Researcher: The target is an HTH marR-type domain-containing protein from Actinomycetes, possibly just one domain of it: MCQGGAVSDDDLPFLLLAAGNAVVESVQSAMQAHGFEDIRPAHGFAFVRISGPGCTLVDLAEHMGMTKQSTSTLVAELERKGYVARSPHPLDGRAFLIQLTERGVAATVAATEATSGVVRRWRRELGAGHVEALTADLRVIAREGRVRPTW

The starting binder is a nanobody: EVQLQASGGGFVQPGGSLRLSCAASGATFSNSLLGWFRQAPGKEREFVSAIDGDDPDTHYYADSVKGRFTISRDNSKNTVYLQMNSLRAEDTATYYCAWLRLGRYGGGKLYWGQGTQVTVSS

Predicted starting complex, target first:
Amino acid sequence: MCQGGAVSDDDLPFLLLAAGNAVVESVQSAMQAHGFEDIRPAHGFAFVRISGPGCTLVDLAEHMGMTKQSTSTLVAELERKGYVARSPHPLDGRAFLIQLTERGVAATVAATEATSGVVRRWRRELGAGHVEALTADLRVIAREGRVRPTW
Amino acid sequence: EVQLQASGGGFVQPGGSLRLSCAASGATFSNSLLGWFRQAPGKEREFVSAIDGDDPDTHYYADSVKGRFTISRDNSKNTVYLQMNSLRAEDTATYYCAWLRLGRYGGGKLYWGQGTQVTVSS
């Protein structure tokens, strides 16, 4: 670990991880205050795809970039926690439709509010123009568009 | 710029009805959830109801309001409604409409309207 020297460009990947962890901690603290314990970034990413009319397990696995087995485990966890429910798919009798419950919708709104709060703090600390530039740069760096949260 | 204007609050006796409206301007509702939250004095804001911006048959209700409240959308007026029937004293709160647009990376943008007061008292 470098000590006593200037921060270098080689530190940037680790600063991104540290910033990501700080976001997760801030959002989890806010979510817990609203009664939504144990919500992780992977859950929020899943909720994006499940919201609205819902999706199948195959759809969700493609969205998450995960195997069907890993996705099934995630869905079972969310169902046990009361955030999603399965029902027979209206157009395919062999598939289940995964949809948010009302608790899942409330959790999604709370998570969005918490993440927006983090960004508002950054806008105050860094300035809106710097946050816009940072966002644009990150869109280029993350251009494949897949979020694979390990949390 | 998205703006949400909530209206329709008022004073009503227990068992009465009110209809809240939330008119949106500055955006289309595609890929969004639209809904209502409420906050009574000294209490946390709580979820009431939501409807999908694209599919009006996809809707959600808190257990405390199921069977009494109906959410709907009028596409021609870009407006979401909350029909509140069989009102009770515990429904007294400031009601806020909310618009949630979900982002590609799991983030989103949440817009709130100004509150409209609902008071249920004899």

Where does it sit?

Modeller: It covers the target helix from E102 to E113 and reaches target V48, G52 and V147. Binder L33, F37, F47, Y60, L100, L110 and W112 lie against the helix, while binder R45 and K66 form salt bridges with target E113 and E102, respectively. Numbering is sequential along each chain, not an antibody scheme. All structures and binding effects here are predictions, and experiments might show something different.

Researcher: What does G108D do in the binder's CDR3?

Modeller: It is predicted to diminish binding sharply. The glycine only grazes target T112 and S116, and the variant cannot be placed reliably. A charged side chain may fit poorly there, or the loop may need glycine's flexibility.

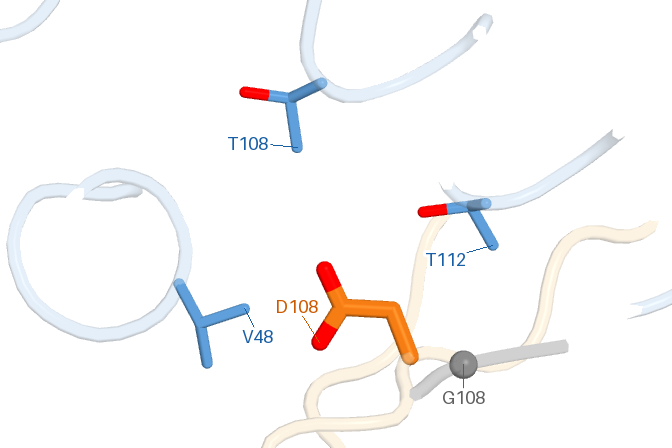
G108D is shown near target V48, T108 and T112, with the old residue gray, the new one orange and target residues blue. Only one of the repeated predictions is pictured each time, with dashes for its possible hydrogen bonds; the discussion ignores those that don't recur across predictions.

Researcher: What about L33I, D55N and L100K together?

Modeller: Computed binding goes far down. Binder L33 rests on target V105, binder D55 skims target P53, and binder L100 lies against target T108, V109 and T112. Adding charge at that partly nonpolar patch may be costly in this setting, but with no dependable pose and three substitutions, the cause is uncertain.

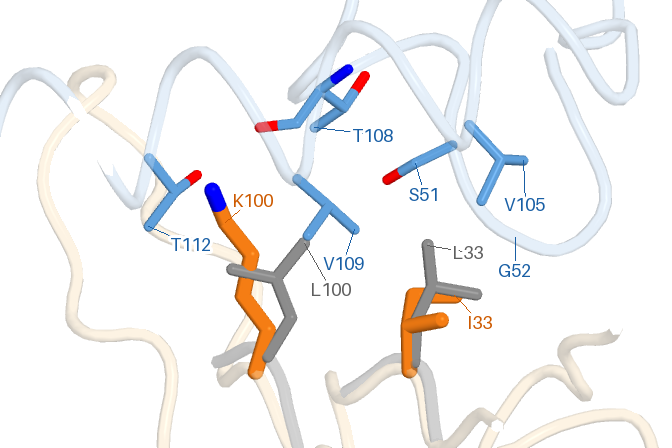
L100K and L33I are laid onto the earlier design's pose, near target V105, T108, V109 and T112.

Researcher: And L34P in CDR1?

Modeller: It is expected to hurt. Binder L34 has no lasting contact with the target, and the variant's placement is uncertain, so contacts do not explain the loss.

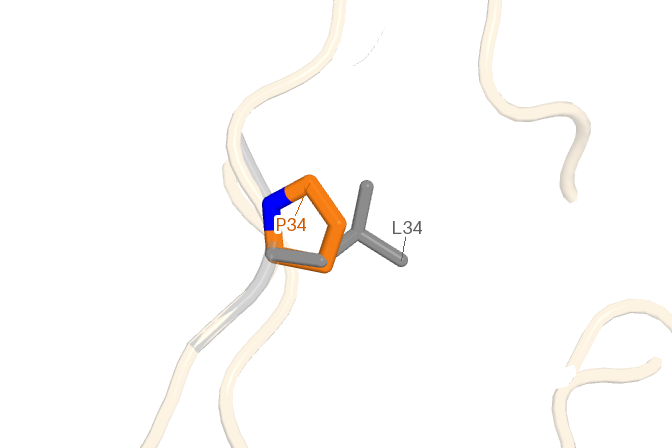
L34P is shown with no target residue close enough to draw.

Researcher: How do A50I, R104I and Y105V fare?

Modeller: The calculation strongly disfavors them. Binder A50 lightly touches target V105, binder R104 brushes target F45, E144 and G145, and binder Y105 leans on target V147. No clear pose emerges. Losing the aromatic ring or the positive charge near target E144 could matter, as could extra bulk at binder position 50.

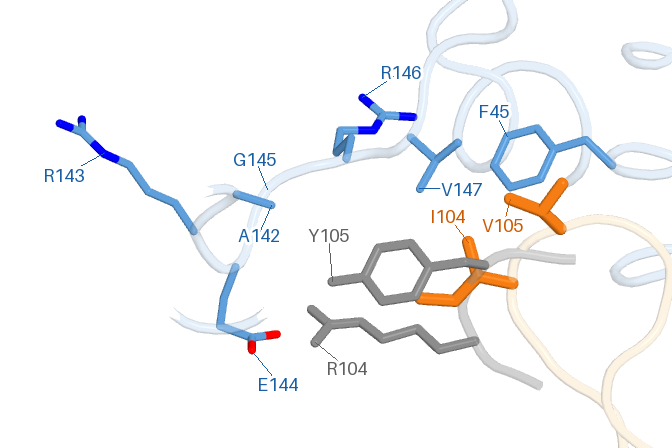
Y105V and R104I appear with target F45 and the stretch from A142 to V147.

Researcher: What happens with L33I, D52N and D55N?

Modeller: They are predicted to boost binding, and this variant replaces the start as the working design. Binder I33 keeps the contact with target V105. In CDR2, D52 rested on target G52, whereas N52 hydrogen bonds to the backbone of target S51. Binder N55 goes beyond the aspartate's slight contact, bonding to the backbone of target S51, G52 and G54.

Asparagine can donate hydrogen bonds to backbone carbonyls, which charged aspartate cannot. That plausibly helps, though no substitution is isolated. Nearby, binder D54 settles against target G52 and P53, and binder T58 trades target G52 for a hydrogen bond to Q99.

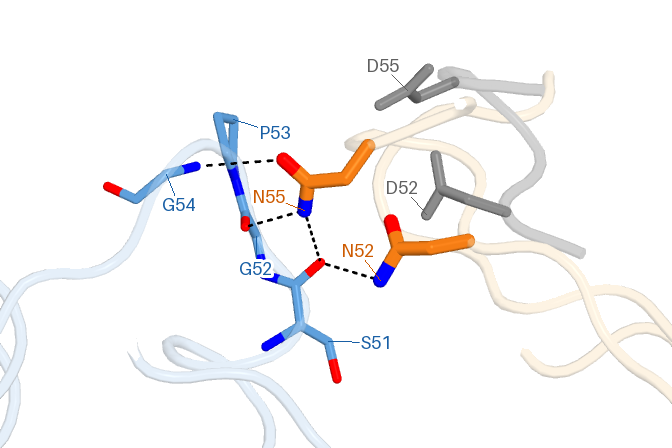
D55N and D52N are shown beside target S51, G52, P53 and G54.

Researcher: From there, what do N52A, G103Y and R104P do?

Modeller: They are predicted to be very damaging. Binder A52 loses the bond to target S51, and binder P104 loses the arginine's bond to the backbone of target R143. Binder Y103, despite its size, only grazes target V48, as glycine did. The salt bridge from binder R45 to target E113 also goes, so lost polar contacts are a likely cause.

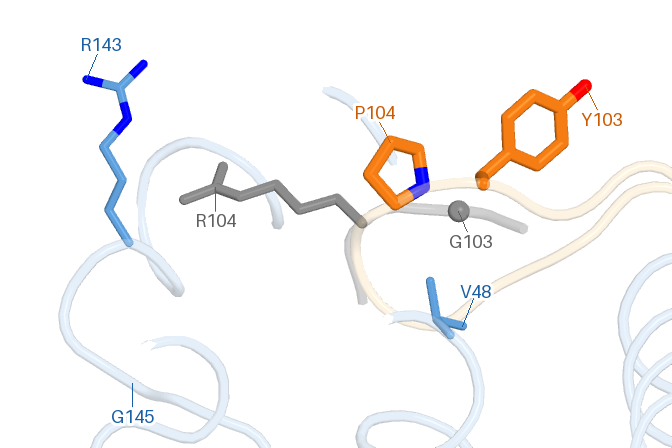
R104P and G103Y appear with target V48, R143 and G145.

Researcher: What about N55D, Y105S and G106N?

Modeller: Computed binding drops steeply, and no trustworthy pose remains. The substitutions remove the binder N55 amide from the target loop around G52, and the binder Y105 side chain that meets target V147 and the A142 backbone. They also add bulk at binder G106, close to target G44, F45 and V48. Any of these could contribute.

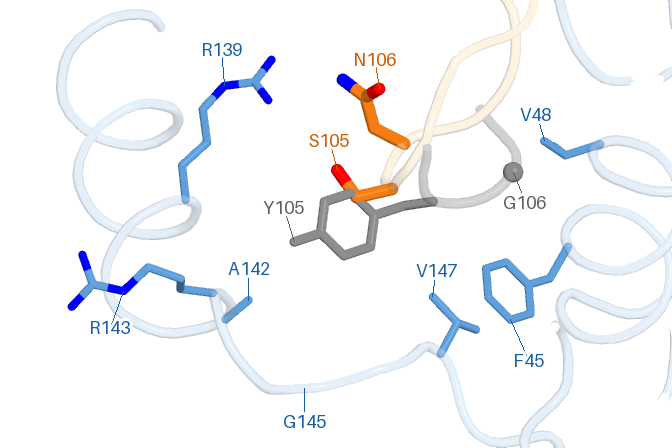
Y105S and G106N are laid onto the earlier design's pose, near target F45, V48, A142 and V147.

Researcher: And L100K alone?

Modeller: It is expected to hurt badly. Binder L100 sits against target T108 and T112, and the lysine variant has no reliable placement. With these neighbors, lysine presumably cannot repay the cost of partly burying its charge.

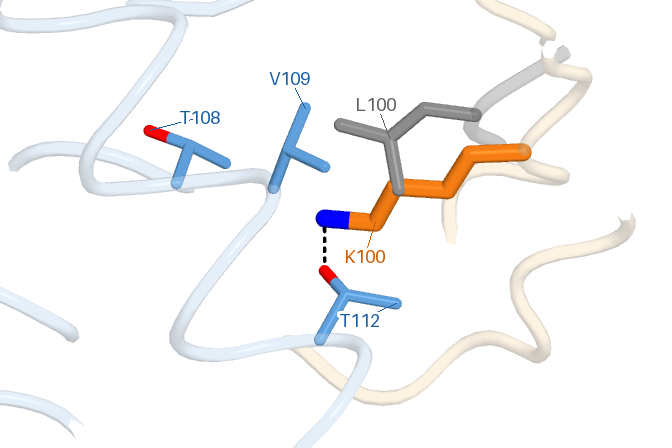
L100K is shown with target T108, V109 and T112.

Researcher: How about N52D, N55V and Y105R?

Modeller: This variant is heavily disfavored by the calculation. It gives up both binder asparagines that bond to the target backbone, along with the tyrosine ring on target V147. Its own contacts cannot be resolved, but the result fits a need for hydrogen-bond donors in CDR2, a ring at binder position 105, or both.

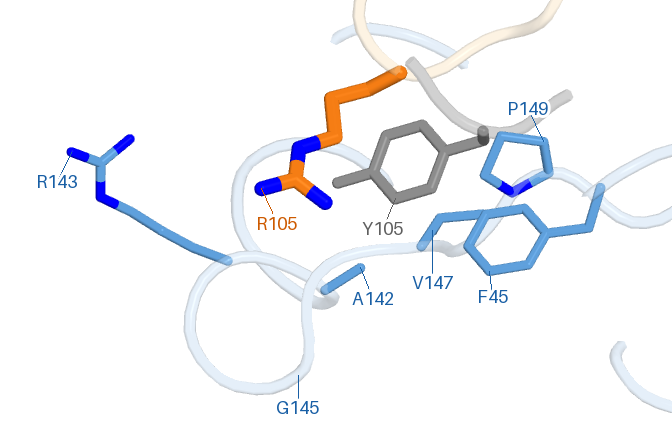
Y105R appears with target F45, A142, R143 and V147.

Researcher: What do D54H, L100H and Y105L give?

Modeller: They are predicted to diminish binding. Binder H54 stays against target G52 and P53, while binder H100 exchanges target T108 for V48 and hydrogen bonds to T112. Binder L105, however, loses the bond to target A142 and hardly reaches V147. The binder shifts, breaking its R45 salt bridge and its N52 bond to target S51. These losses seem to outweigh the new contacts.

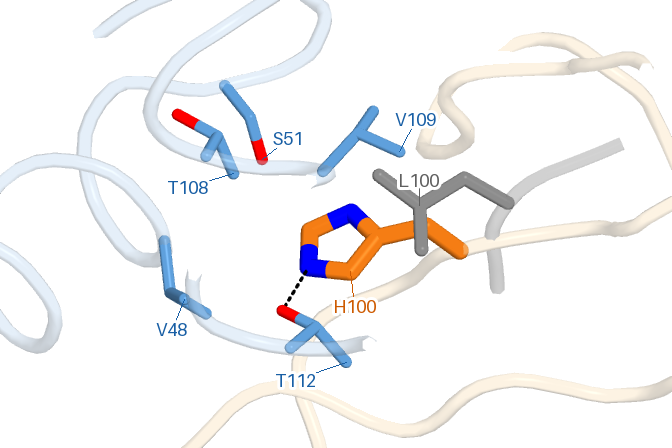
L100H is shown among target V48, S51, T108, V109 and T112.

Researcher: What does L34P do in the present working design?

Modeller: Here it is predicted to be advantageous, and it is carried forward. Neither leucine nor proline makes steady contact with the target. Elsewhere, binder Y60 gains a hydrogen bond to the backbone of target L100, and binder L110 leaves target V109. Proline restricts the backbone, so the effect may be indirect, but the contacts do not show why it differs from that in the starting design.

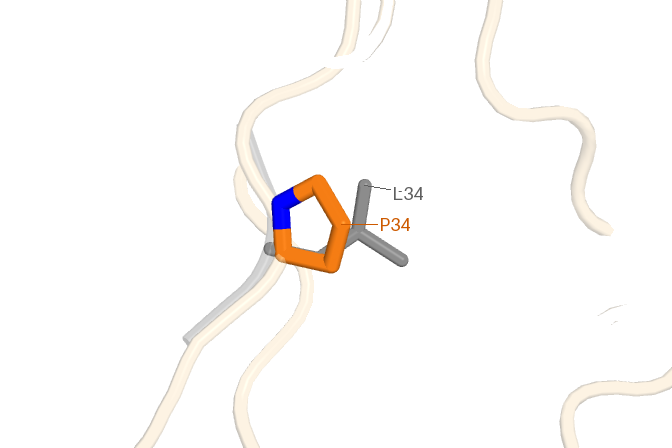
L34P is shown without target residues, as none lies near enough.

Researcher: And G103S, G106P and L110Y?

Modeller: Computed binding goes down a long way. Binder S103 still only brushes target V48, binder P106 presses on target G44 and F45, and binder Y110 contacts target T112 instead of E113. The pose moves, taking binder I33 off target V105 and breaking both asparagines' bonds to target S51. Filling the glycine positions may push the binder out of register.

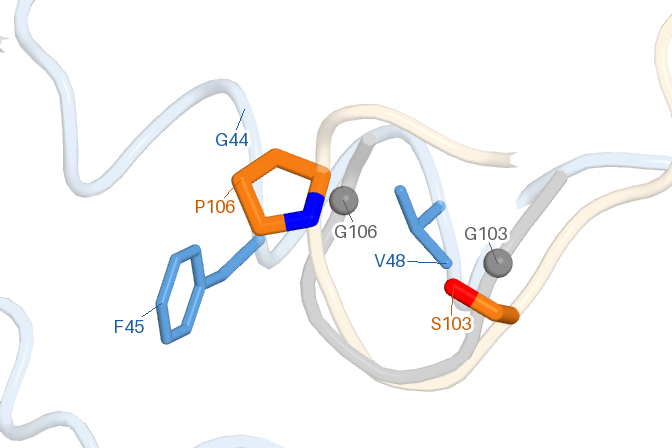
G106P and G103S appear beside target G44, F45 and V48.

Researcher: What about L100K, R101Q and L102F?

Modeller: The calculation favors them, and all three enter the working design. Where binder L102 met only target V48, F102 lies against target F47, V48, S51 and T108. Binder K100 keeps the contacts with target T108 and T112 and adds a hydrogen bond to T112. Binder position 101 has no steady contact before or after, and binder L110 regains target V109 and T112.

Since L100K alone is predicted to be very damaging in an earlier background, its surroundings appear to matter. The larger ring may seat the loop so that lysine fits, though binder Q101 or P34 could also contribute.

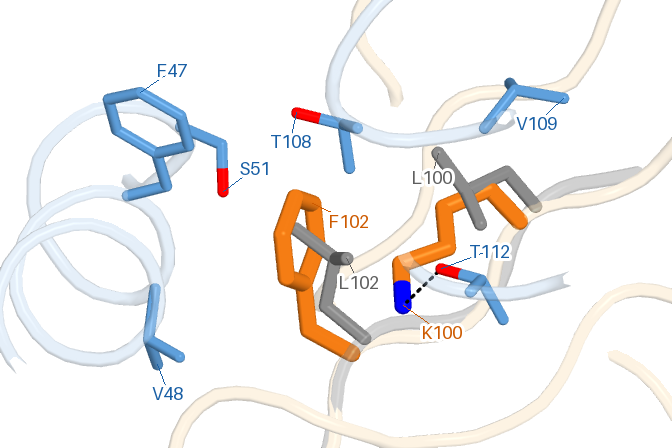
L102F and L100K are shown with target F47, V48, S51, T108 and T112.

Researcher: What does Y105F change?

Modeller: It is predicted to be tolerated, with binding about the same, so the working design keeps tyrosine. Phenylalanine still rests on target A142 and V147 but loses the hydrogen bond to the backbone of target R143. The ring therefore seems to matter more than the hydroxyl.

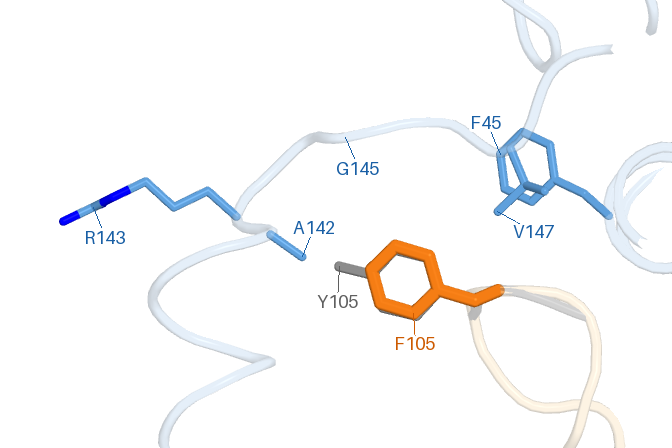
Y105F appears with target A142, R143 and V147.

Researcher: What if I33L, N55D and K100L restore those starting residues?

Modeller: That is expected to hurt greatly. Binder L33 scarcely reaches target V105. Binder D55 rests on target P53 without the backbone bonds to G52 and G54, and binder L100 still touches target T112 but loses the hydrogen bond and the T108 contact. Binder Y60 also comes off target T101 and E102. The loss cannot be assigned to one reversal.

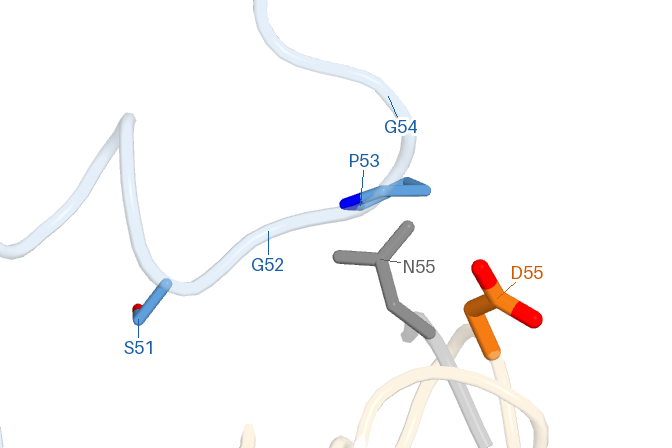
N55D is shown beside target S51, G52, P53 and G54.

Researcher: How do F102L, G106R and K109R fare?

Modeller: They are predicted to diminish binding severely, leaving no credible pose. Binder position 102 loses its broadly contacting ring, and a long arginine replaces the glycine beside target G44, F45 and V48. K109R keeps a positive charge at a position near target R123. Lost packing and crowding are both plausible causes.

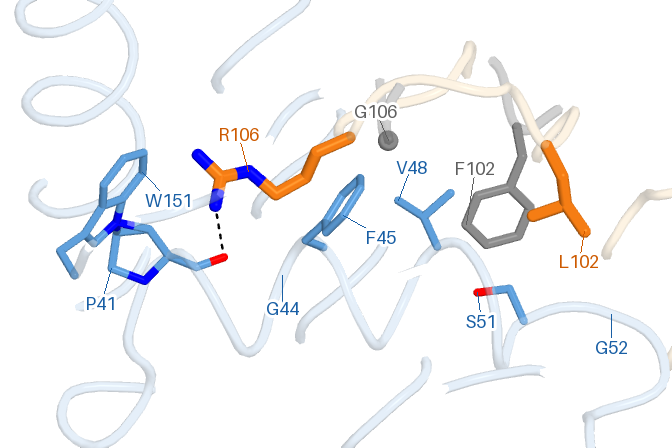
G106R and F102L appear with target G44, F45, V48 and S51.

Researcher: Which design is best overall?

Modeller: The one carrying L33I, L34P, D52N, D55N, L100K, R101Q and L102F, which is predicted to bind far better than the start: EVQLQASGGGFVQPGGSLRLSCAASGATFSNSIPGWFRQAPGKEREFVSAINGDNPDTHYYADSVKGRFTISRDNSKNTVYLQMNSLRAEDTATYYCAWKQFGRYGGGKLYWGQGTQVTVSS

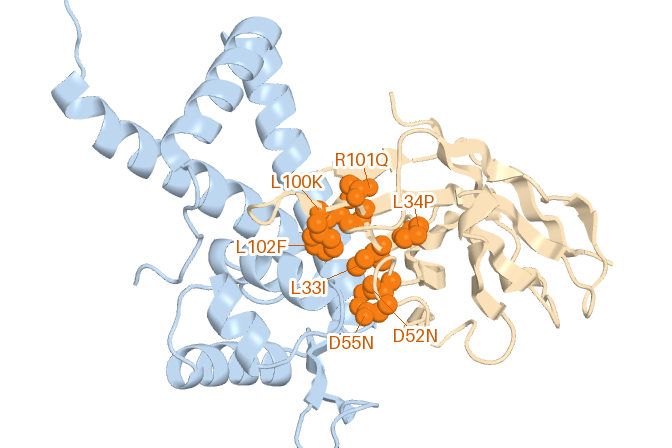
The final complex shows the target in pale blue and the binder in pale orange, with side chains that differ from the start as orange spheres.

Researcher: What does this target want from a binder?

Modeller: The predictions favor nonpolar and aromatic cover along the target's E102 to E113 helix, from binder I33, F37, F47, Y60 and L110, with binder R45 and R104 pairing with target E113 and E144. They favor neutral hydrogen-bond donors at binder positions 52 and 55, facing the target backbone from S51 to G54. In CDR3, they favor aromatic rings at 102, against target F47 and V48, and at 105, against target A142 and V147.

Binder K100 and P34 are favored only in some backgrounds. The predictions argue against aspartate at binder position 108. Judging from combined substitutions, they also disfavor replacing binder G103 or G106, or removing the CDR2 amides, R104 or either of those rings.